# Designing a minibinder for a conserved domain protein from [Ruminococcus] torques

The surface this binder covers is formed mainly by two strands of its target, a conserved domain protein from [Ruminococcus] torques, and the loops beside them. The 87-residue minibinder pairs its first and fifth strands with them through backbone hydrogen bonds. All structures and binding outcomes here are computed, not measured.

Target sequence: MYTDTKTVGRKFELKAIMDNTSAYVDIEVNGELVRVKGKLAEGETFVLDTAKLTAKVVDSDTGETIRNGLSQLDELVFPELNPGGNEVLVSVSSAVFTELTIRGRSR

Starting binder: GKIYEMELEIRMIYFKDGEIKEEELDLRIYYDENGKIIKAEVEYEGAKEDDKGTYYVKSEDELNKKIRELLKGKNIYVKIEGDNPLQ

Computed backbone of the complex, before any changes:
């Protein structure tokens, strides 16, 4: 493994493919848990930006911000991906259809 | 130029038909110096024993097309994006 690489900022996006009636969606990144609570309607995407330290709900098609997303987090945690190995666990509290997008940036 | 590597072990856990289901994507992703995805190895293990495979792709588009194909009809989808100056 090349050890000269830097930690890179990441975005984690949860797109609701159908109306999400789940109580939560969990994303655990390298042991750090992000629980996204509450409803996401079809066409909404929850965006956690670990570089800007923001959480937003946006329109999935336009990207326009619908609302602040911080109230949908249990704790204010912004996990980062390592240049090398990473473990990501995605779990849902009920049958839902969601898409997790992970954006990496190498520096 | 240098090639950078990132490994993602992605476990997808959901509840279906009264059972907890788990699927796994193991991704080894290779980036150029600009953060562009130039190739990847995809290892998939679905909830059923015969729903698995190993695949090699040569671009971000191919990577996500393969992932979409493997996860078609499933409860959790995954998409991987590299760095793009226009994003």
């Amino acid at each position: 493994m090349y050890t000269d690489t830097k930690t890179v900022g990441r975005k984690f996006e949860l797109k609701a493919i159908m109306d999400n009636t789940s109580a939560y969606v969990d994303i655990e990144v390298n042991g750090e848990l992000v629980r996204v609570k509450g409803k996401l309607a079809e066409g909404e995407t929850f965006v956690l930006d670990t570089a800007k330290l923001t959480a937003k709900v946006v329109d999935s098609d336009t990207g326009e911000t619908i609302r602040n997303g911080l109230s949908q987090l249990d704790e204010l945690v912004f996990p980062e991906l390592n240049p090398g190995g990473n473990e990501v666990l995605v779990s849902v509290s009920s049958a839902v259809f969601t898409e997790l997008t992970i954006r990496g940036r190498s520096r | 130029g240098k090639i950078y590597e990132m490994e993602l072990e992605i476990r997808m856990i959901y509840f279906k038909d009264g059972e907890i289901k788990e699927e796994e994507l193991d991704l080894r992703i290779y980036y150029d110096e600009n953060g562009k995805i130039i190739k990847a190895e995809v290892e998939y293990e679905g909830a059923k024993e015969d729903d698995k495979g190993t695949y090699y792709v040569k671009s971000e588009d191919e990577l996500n097309k393969k992932i979409r194909e493997l996860l078609k009809g499933k409860n959790i989808y995954v998409k991987i994006e590299g760095d793009n100056p226009l994003q």

Each round alters the best design so far and is compared with it. Substitutions always refer to the binder.

## Round 1: E9Q

Binder E9, in the first strand, makes backbone bonds to target N86 and V88 and lies near negatively charged target E87. Is E9Q predicted to bind worse than the starting design?

Result: No, they are comparable. Glutamine keeps the bonds and removes the like-charge pairing, which apparently costs little. The starting design stays.

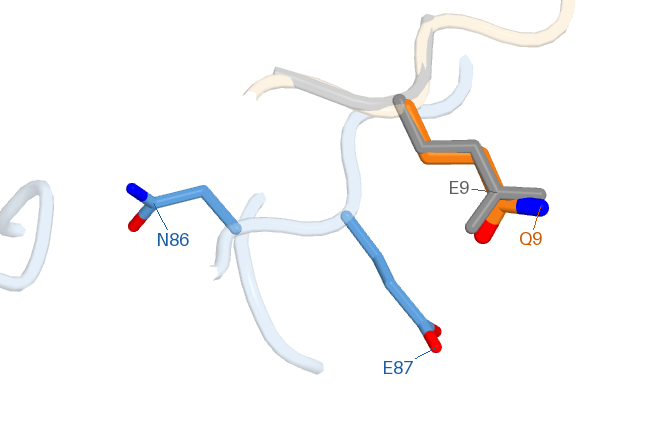
E9Q beside target N86 and E87, with the old side chain gray, the new one orange and target residues blue. Throughout, dashed lines are the polar contacts of just the one model drawn; the discussion ignores those that don't recur across predictions.

## Round 2: L8H + R11I

In the first strand, binder L8 rests against target L81 and N86, while R11 touches target L89 and pairs with the backbone of target V88 and V90. Should L8H + R11I be avoided?

Result: Yes, predicted binding drops sharply, and no reliable pose emerges. Polar histidine may suit leucine's site poorly, but this round cannot separate the substitutions.

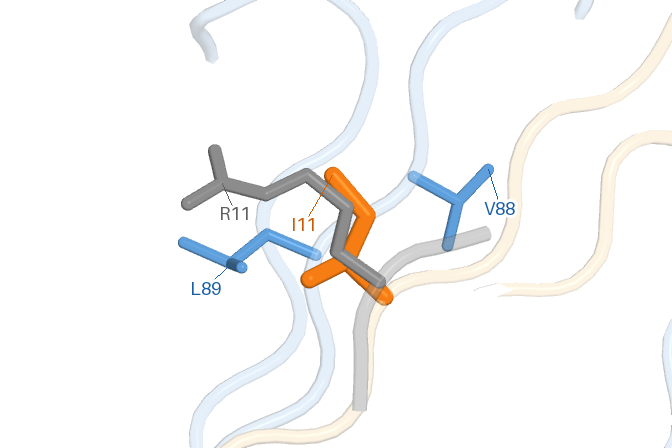
R11I, overlaid on the earlier pose, with target V88 and L89.

## Round 3: M6K

Binder M6, in the first strand, lies against target L81. Would you expect M6K to loosen the binder's hold?

Result: Yes, the modelled hold loosens greatly. Lysine only grazes target N82 and P83, the binder shifts, and contacts with target Y2 and R105 disappear. A charge is probably a poor partner for the hydrophobic leucine.

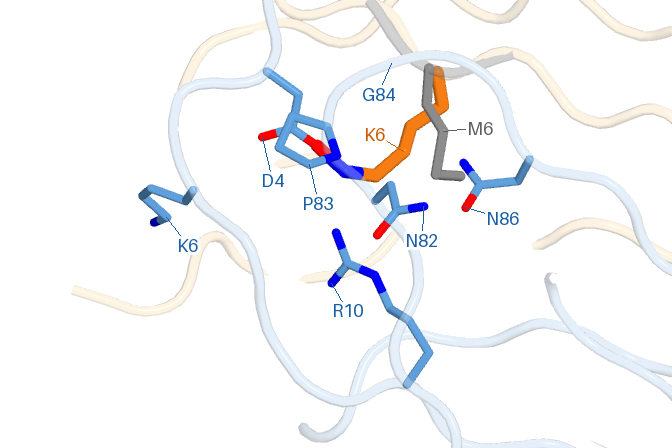
M6K near target N82, P83, G84 and N86.

## Round 4: I10W

Binder I10, in the first strand, lightly touches target V88, V90 and I102. True or false: I10W would boost predicted affinity.

Result: False; predicted affinity falls steeply, with no dependable pose. Tryptophan is probably too bulky for this space.

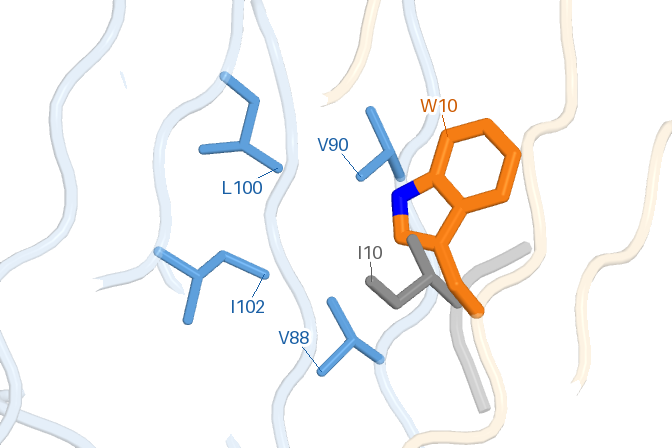
I10W among target V88, V90, L100 and I102.

## Round 5: E9Q + R11I

Binder E9 sits near target E87 and binder R11 touches target L89, both within the strand pairing. Is E9Q + R11I predicted to bind worse than the best design so far?

Result: No, better, and both substitutions are carried forward. The backbone bonds remain, I11 packs against target E87 and L89, and binder D83 gains a salt bridge to target R10. Since E9Q alone is neutral, isoleucine probably drives the gain, perhaps with glutamine's help. Its branched, nonpolar side chain suits both a strand and a leucine neighbour.

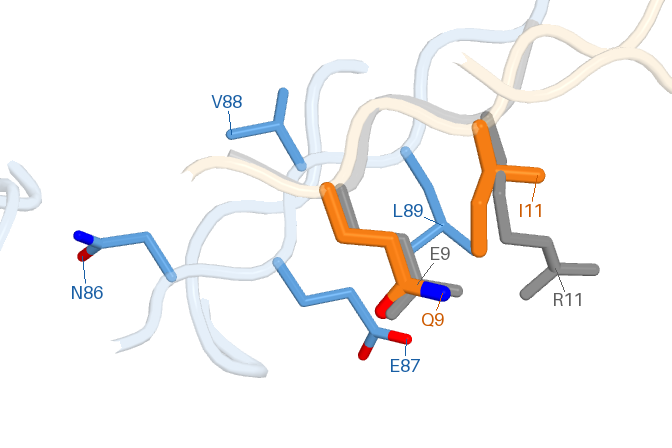
E9Q + R11I along target N86, E87, V88 and L89.

## Round 6: I76M

Binder I76, in the fifth strand, nestles against target V90 and V92. Should I76M be avoided?

Result: Not necessarily; it is predicted to be neutral, though it is not kept. Methionine retains only target V90, and contacts with target R10 and R105 lapse elsewhere. Remaining hydrophobic may be enough here.

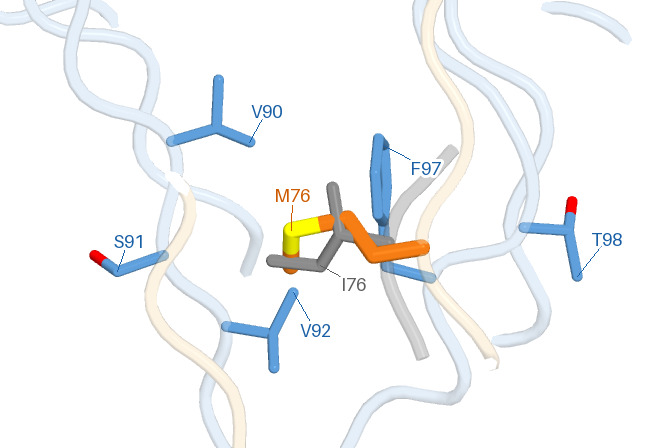
I76M near target V90, V92 and F97.

## Round 7: L8T + I10V

Binder L8 now contacts target N86, and I10 brushes target V88 and I102. Would you expect L8T + I10V to loosen the hold?

Result: Yes, the predicted hold is far weaker, and the binder's placement becomes uncertain. Both side chains shrink, possibly leaving a gap, but either could be responsible.

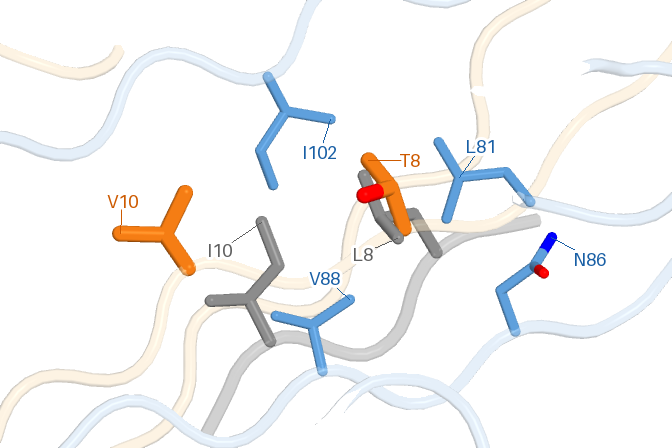
L8T + I10V, overlaid on the earlier pose, with target L81, N86, V88 and I102.

## Round 8: E33R + G35A

In a binder loop, E33 has no consistent target contact and G35 skims target R105. True or false: E33R + G35A would boost predicted affinity.

Result: False; predicted affinity goes down. A35 packs against target R105 and R33 grazes target S106, but binder Y31 loses target R105 and binder D83 loses target R10. Added positive charge near an arginine, or the loss of flexible glycine, may be the cause.

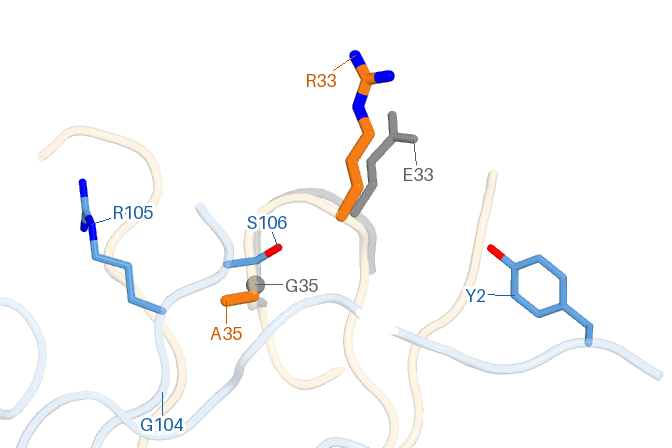
E33R + G35A near target G104, R105 and S106.

## Round 9: E7Q

Binder E7, in the first strand, hydrogen-bonds to target N86 through its backbone. Is E7Q predicted to bind worse than the best design so far?

Result: No, they are comparable, and E7 stays. Glutamine preserves the bonds, which presumably need no side-chain charge.

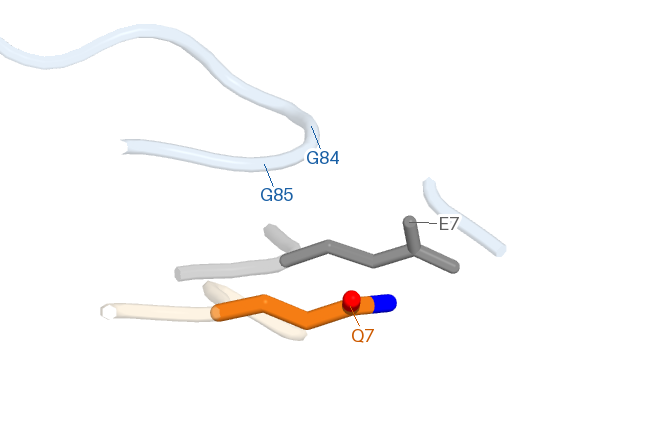
E7Q beside target G84 and G85.

## Round 10: M12F + R68K

Binder M12, in the first strand, just reaches target V90, while R68, in the helix, forms a salt bridge with target E99. Should M12F + R68K be avoided?

Result: Yes, predicted binding drops. Phenylalanine makes no closer contact, and lysine loses the bridge, as does binder D83 with target R10. Lysine's shorter reach may matter, though M12F could share the blame.

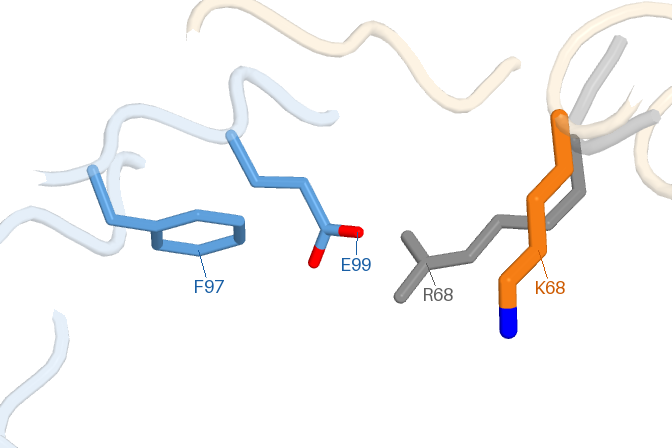
R68K near target F97 and E99.

## Round 11: I11R + K79S

Binder I11 lies against target E87 and L89. Binder K79, in the fifth strand, touches target T101 and pairs with target L100 and I102. Would you expect I11R + K79S to loosen the hold?

Result: Yes, it loosens in the model, although R11 gains a salt bridge to target E87 and S79 a hydrogen bond to target T101. These exposed polar links may not repay the packing lost at either position.

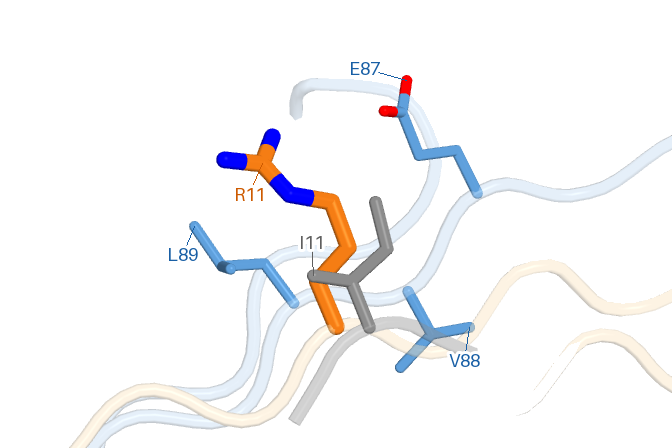
I11R with target E87, V88 and L89.

## Round 12: L8E + R68Y

Binder L8 contacts target N86, and R68 bridges to target E99. True or false: L8E + R68Y would boost predicted affinity.

Result: False; predicted affinity plunges, and no trustworthy pose is found. Glutamate brings charge into nonpolar surroundings and tyrosine cannot form the salt bridge, so either may hurt.

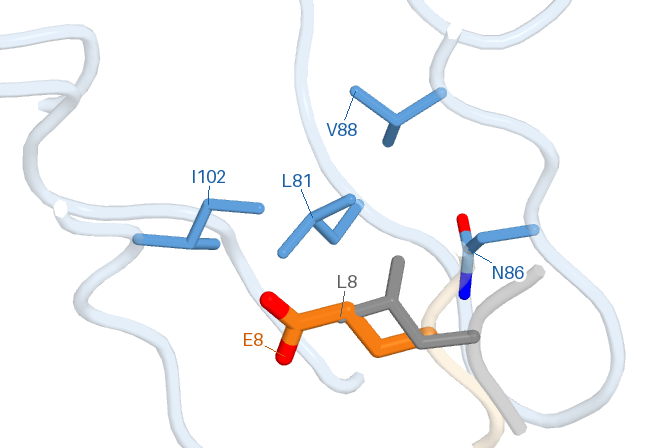
L8E, overlaid on the earlier pose, with target L81, N86, V88 and I102.

## Round 13: M6F + Q9T

Binder M6 touches target L81, and Q9 pairs with target N86 and V88. Is M6F + Q9T predicted to bind worse than the best design so far?

Result: Yes, far worse. Both positions keep these contacts, and only some packing against target R10 and R105 is lost, which hardly explains so large a drop. The rigid ring may fit poorly, but its effect is not isolated.

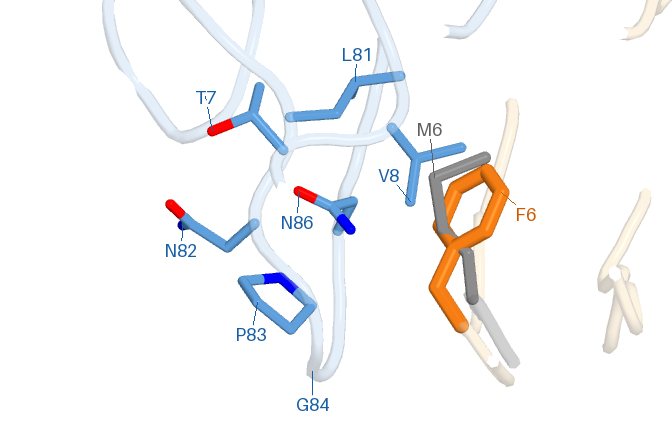
M6F near target V8, L81, P83 and N86.

## Round 14: N75V

Binder N75, in the loop before the fifth strand, makes a backbone bond to target T98. Should N75V be avoided?

Result: No, it boosts predicted binding and is carried forward. Valine only brushes target V92 and T98, and both the backbone bond and the salt bridge to target R10 disappear. The contacts do not explain the gain; valine's preference for extended backbones may steady the strand's start.

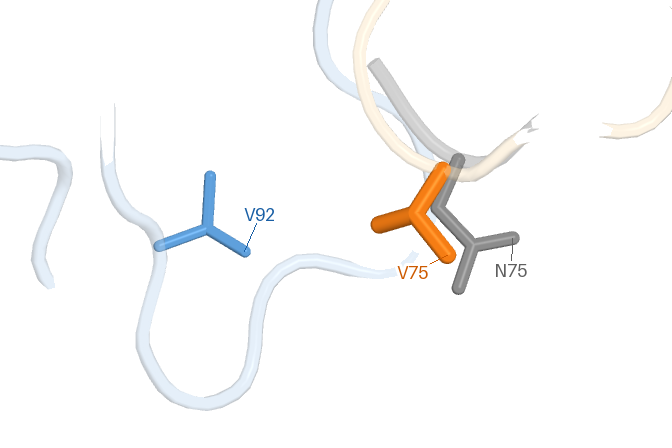
N75V beside target V92.

## Round 15: Y77F

Binder Y77, in the fifth strand, lies over target F97 and E99 and pairs with target T98 and L100. Would you expect Y77F to loosen the hold?

Result: Yes, the predicted hold loosens greatly. F77 instead touches target E99 and T101 and pairs with target L100 and I102, a slip of two residues. Tyrosine's hydroxyl may help set the strand's alignment, though no specific bond accounts for this.

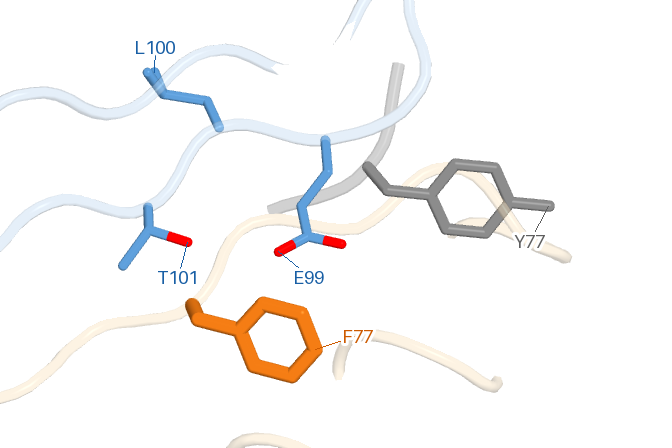
Y77F, with the old binder overlaid on the new pose, beside target E99, L100 and T101.

## Round 16: I11R + V75I

Binder I11 packs against target E87 and L89, while V75 grazes target V92 and T98. True or false: I11R + V75I would boost predicted affinity.

Result: False; predicted affinity goes down. R11 loses target E87. I75 bonds to target T98 and touches target F97, which binder Y77 gives up. Arginine is the likelier cause, given rounds 5 and 11, but is not tested alone.

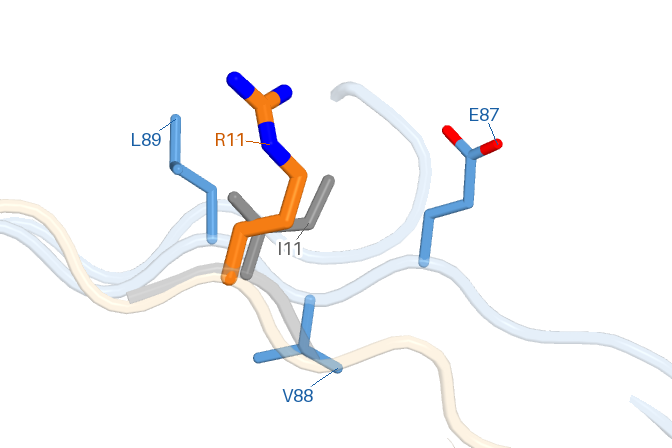
I11R alongside target E87, V88 and L89.

## Round 17: V75I + E81Y

Binder V75 sits by target V92 and T98. Binder E81, in the fifth strand, packs against target T101 and R103, forms a salt bridge with the latter and lies near like-charged target E13. Is V75I + E81Y predicted to bind worse than the best design so far?

Result: No, they are comparable, and neither substitution is kept. Tyrosine preserves the packing without the charge, while I75 and binder G82 gain backbone bonds to target T98 and G104, respectively. The salt bridge appears replaceable, at least in this combination.

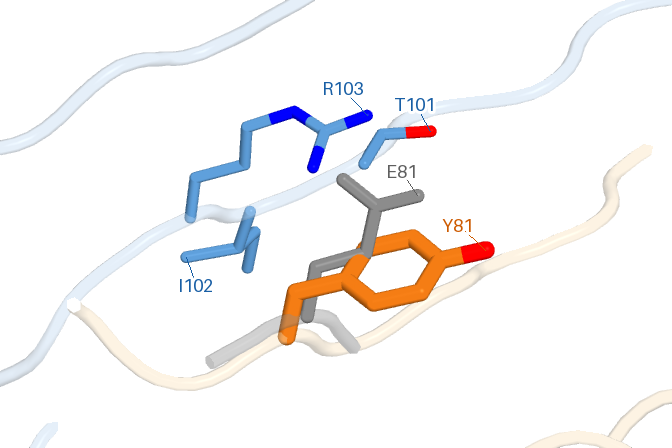
E81Y with target T101, I102 and R103.

## Round 18: E81T

Besides covering target T101 and R103, binder E81 pairs with the backbone of target I102 and G104. Should E81T be avoided?

Result: Yes, predicted binding drops. Threonine keeps the backbone bonds but loses the packing and the salt bridge, and binder D83's renewed bridge to target R10 does not compensate. Set beside tyrosine, this suggests that reach matters more than charge.

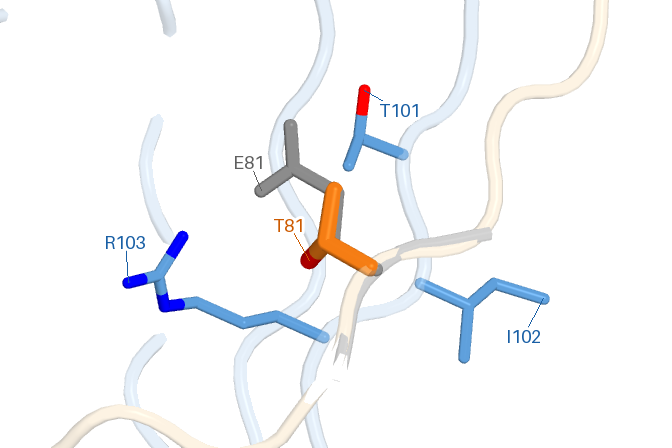
E81T with target T101, I102 and R103.

## Round 19: L8M + I76M

Binder L8 touches target N86, and I76 rests on target V90 and V92. Would you expect L8M + I76M to loosen the hold?

Result: Yes, the predicted hold is much looser. Yet M76 keeps both valines and M8 reaches target L81, V88 and I102, so the contacts offer little explanation. I76M alone is neutral in round 6, which points to L8M and a possible need for leucine's shape.

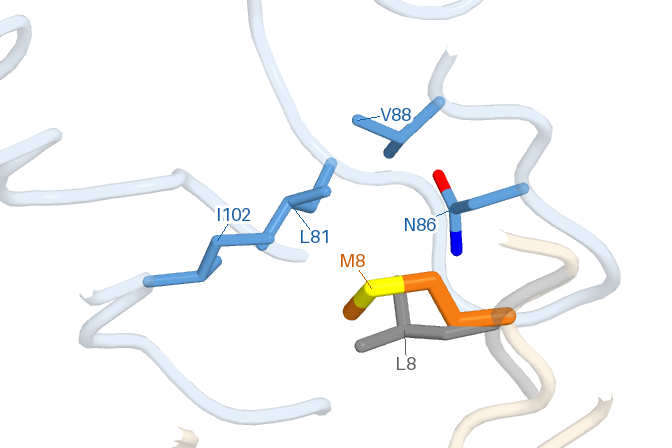
L8M among target L81, N86, V88 and I102.

## What this target wants from a binder

The best design overall carries E9Q + R11I + N75V. It is predicted to bind better than the starting design, with a confidently modelled interface.

Final binder: GKIYEMELQIIMIYFKDGEIKEEELDLRIYYDENGKIIKAEVEYEGAKEDDKGTYYVKSEDELNKKIRELLKGKVIYVKIEGDNPLQ

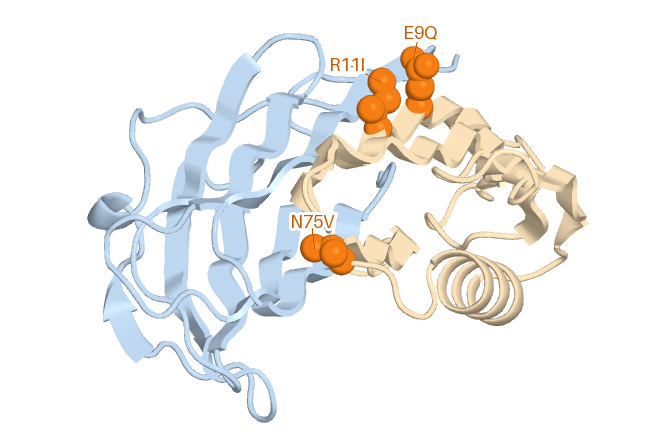
The final complex, with the target pale blue, the binder pale orange and side chains that differ from the start as orange spheres.

The predictions favor keeping both strand pairings: binder positions 7, 9, 11 and 13 along target G84 to V92, and 77, 79 and 81 along target T98 to G104.

On the binder's first strand, they favor methionine at 6 against target L81, leucine at 8, isoleucine at 10 and isoleucine at 11 against target L89. Every variant altering 6, 8 or 10 fares far worse, though most carry a second substitution. Positions 7 and 9 accept glutamate or glutamine.

Around the fifth strand, they favor valine at binder position 75, a hydrophobic residue at 76 against target V90 and V92, tyrosine at 77, and enough length at 81 to cover target T101 and R103. More tentatively, they favor keeping binder K79, and binder R68 opposite target E99.

They argue against lysine at 6, tryptophan at 10, arginine at 11, phenylalanine at 77 and threonine at 81. An added salt bridge or extra packing does not by itself bring better predicted binding.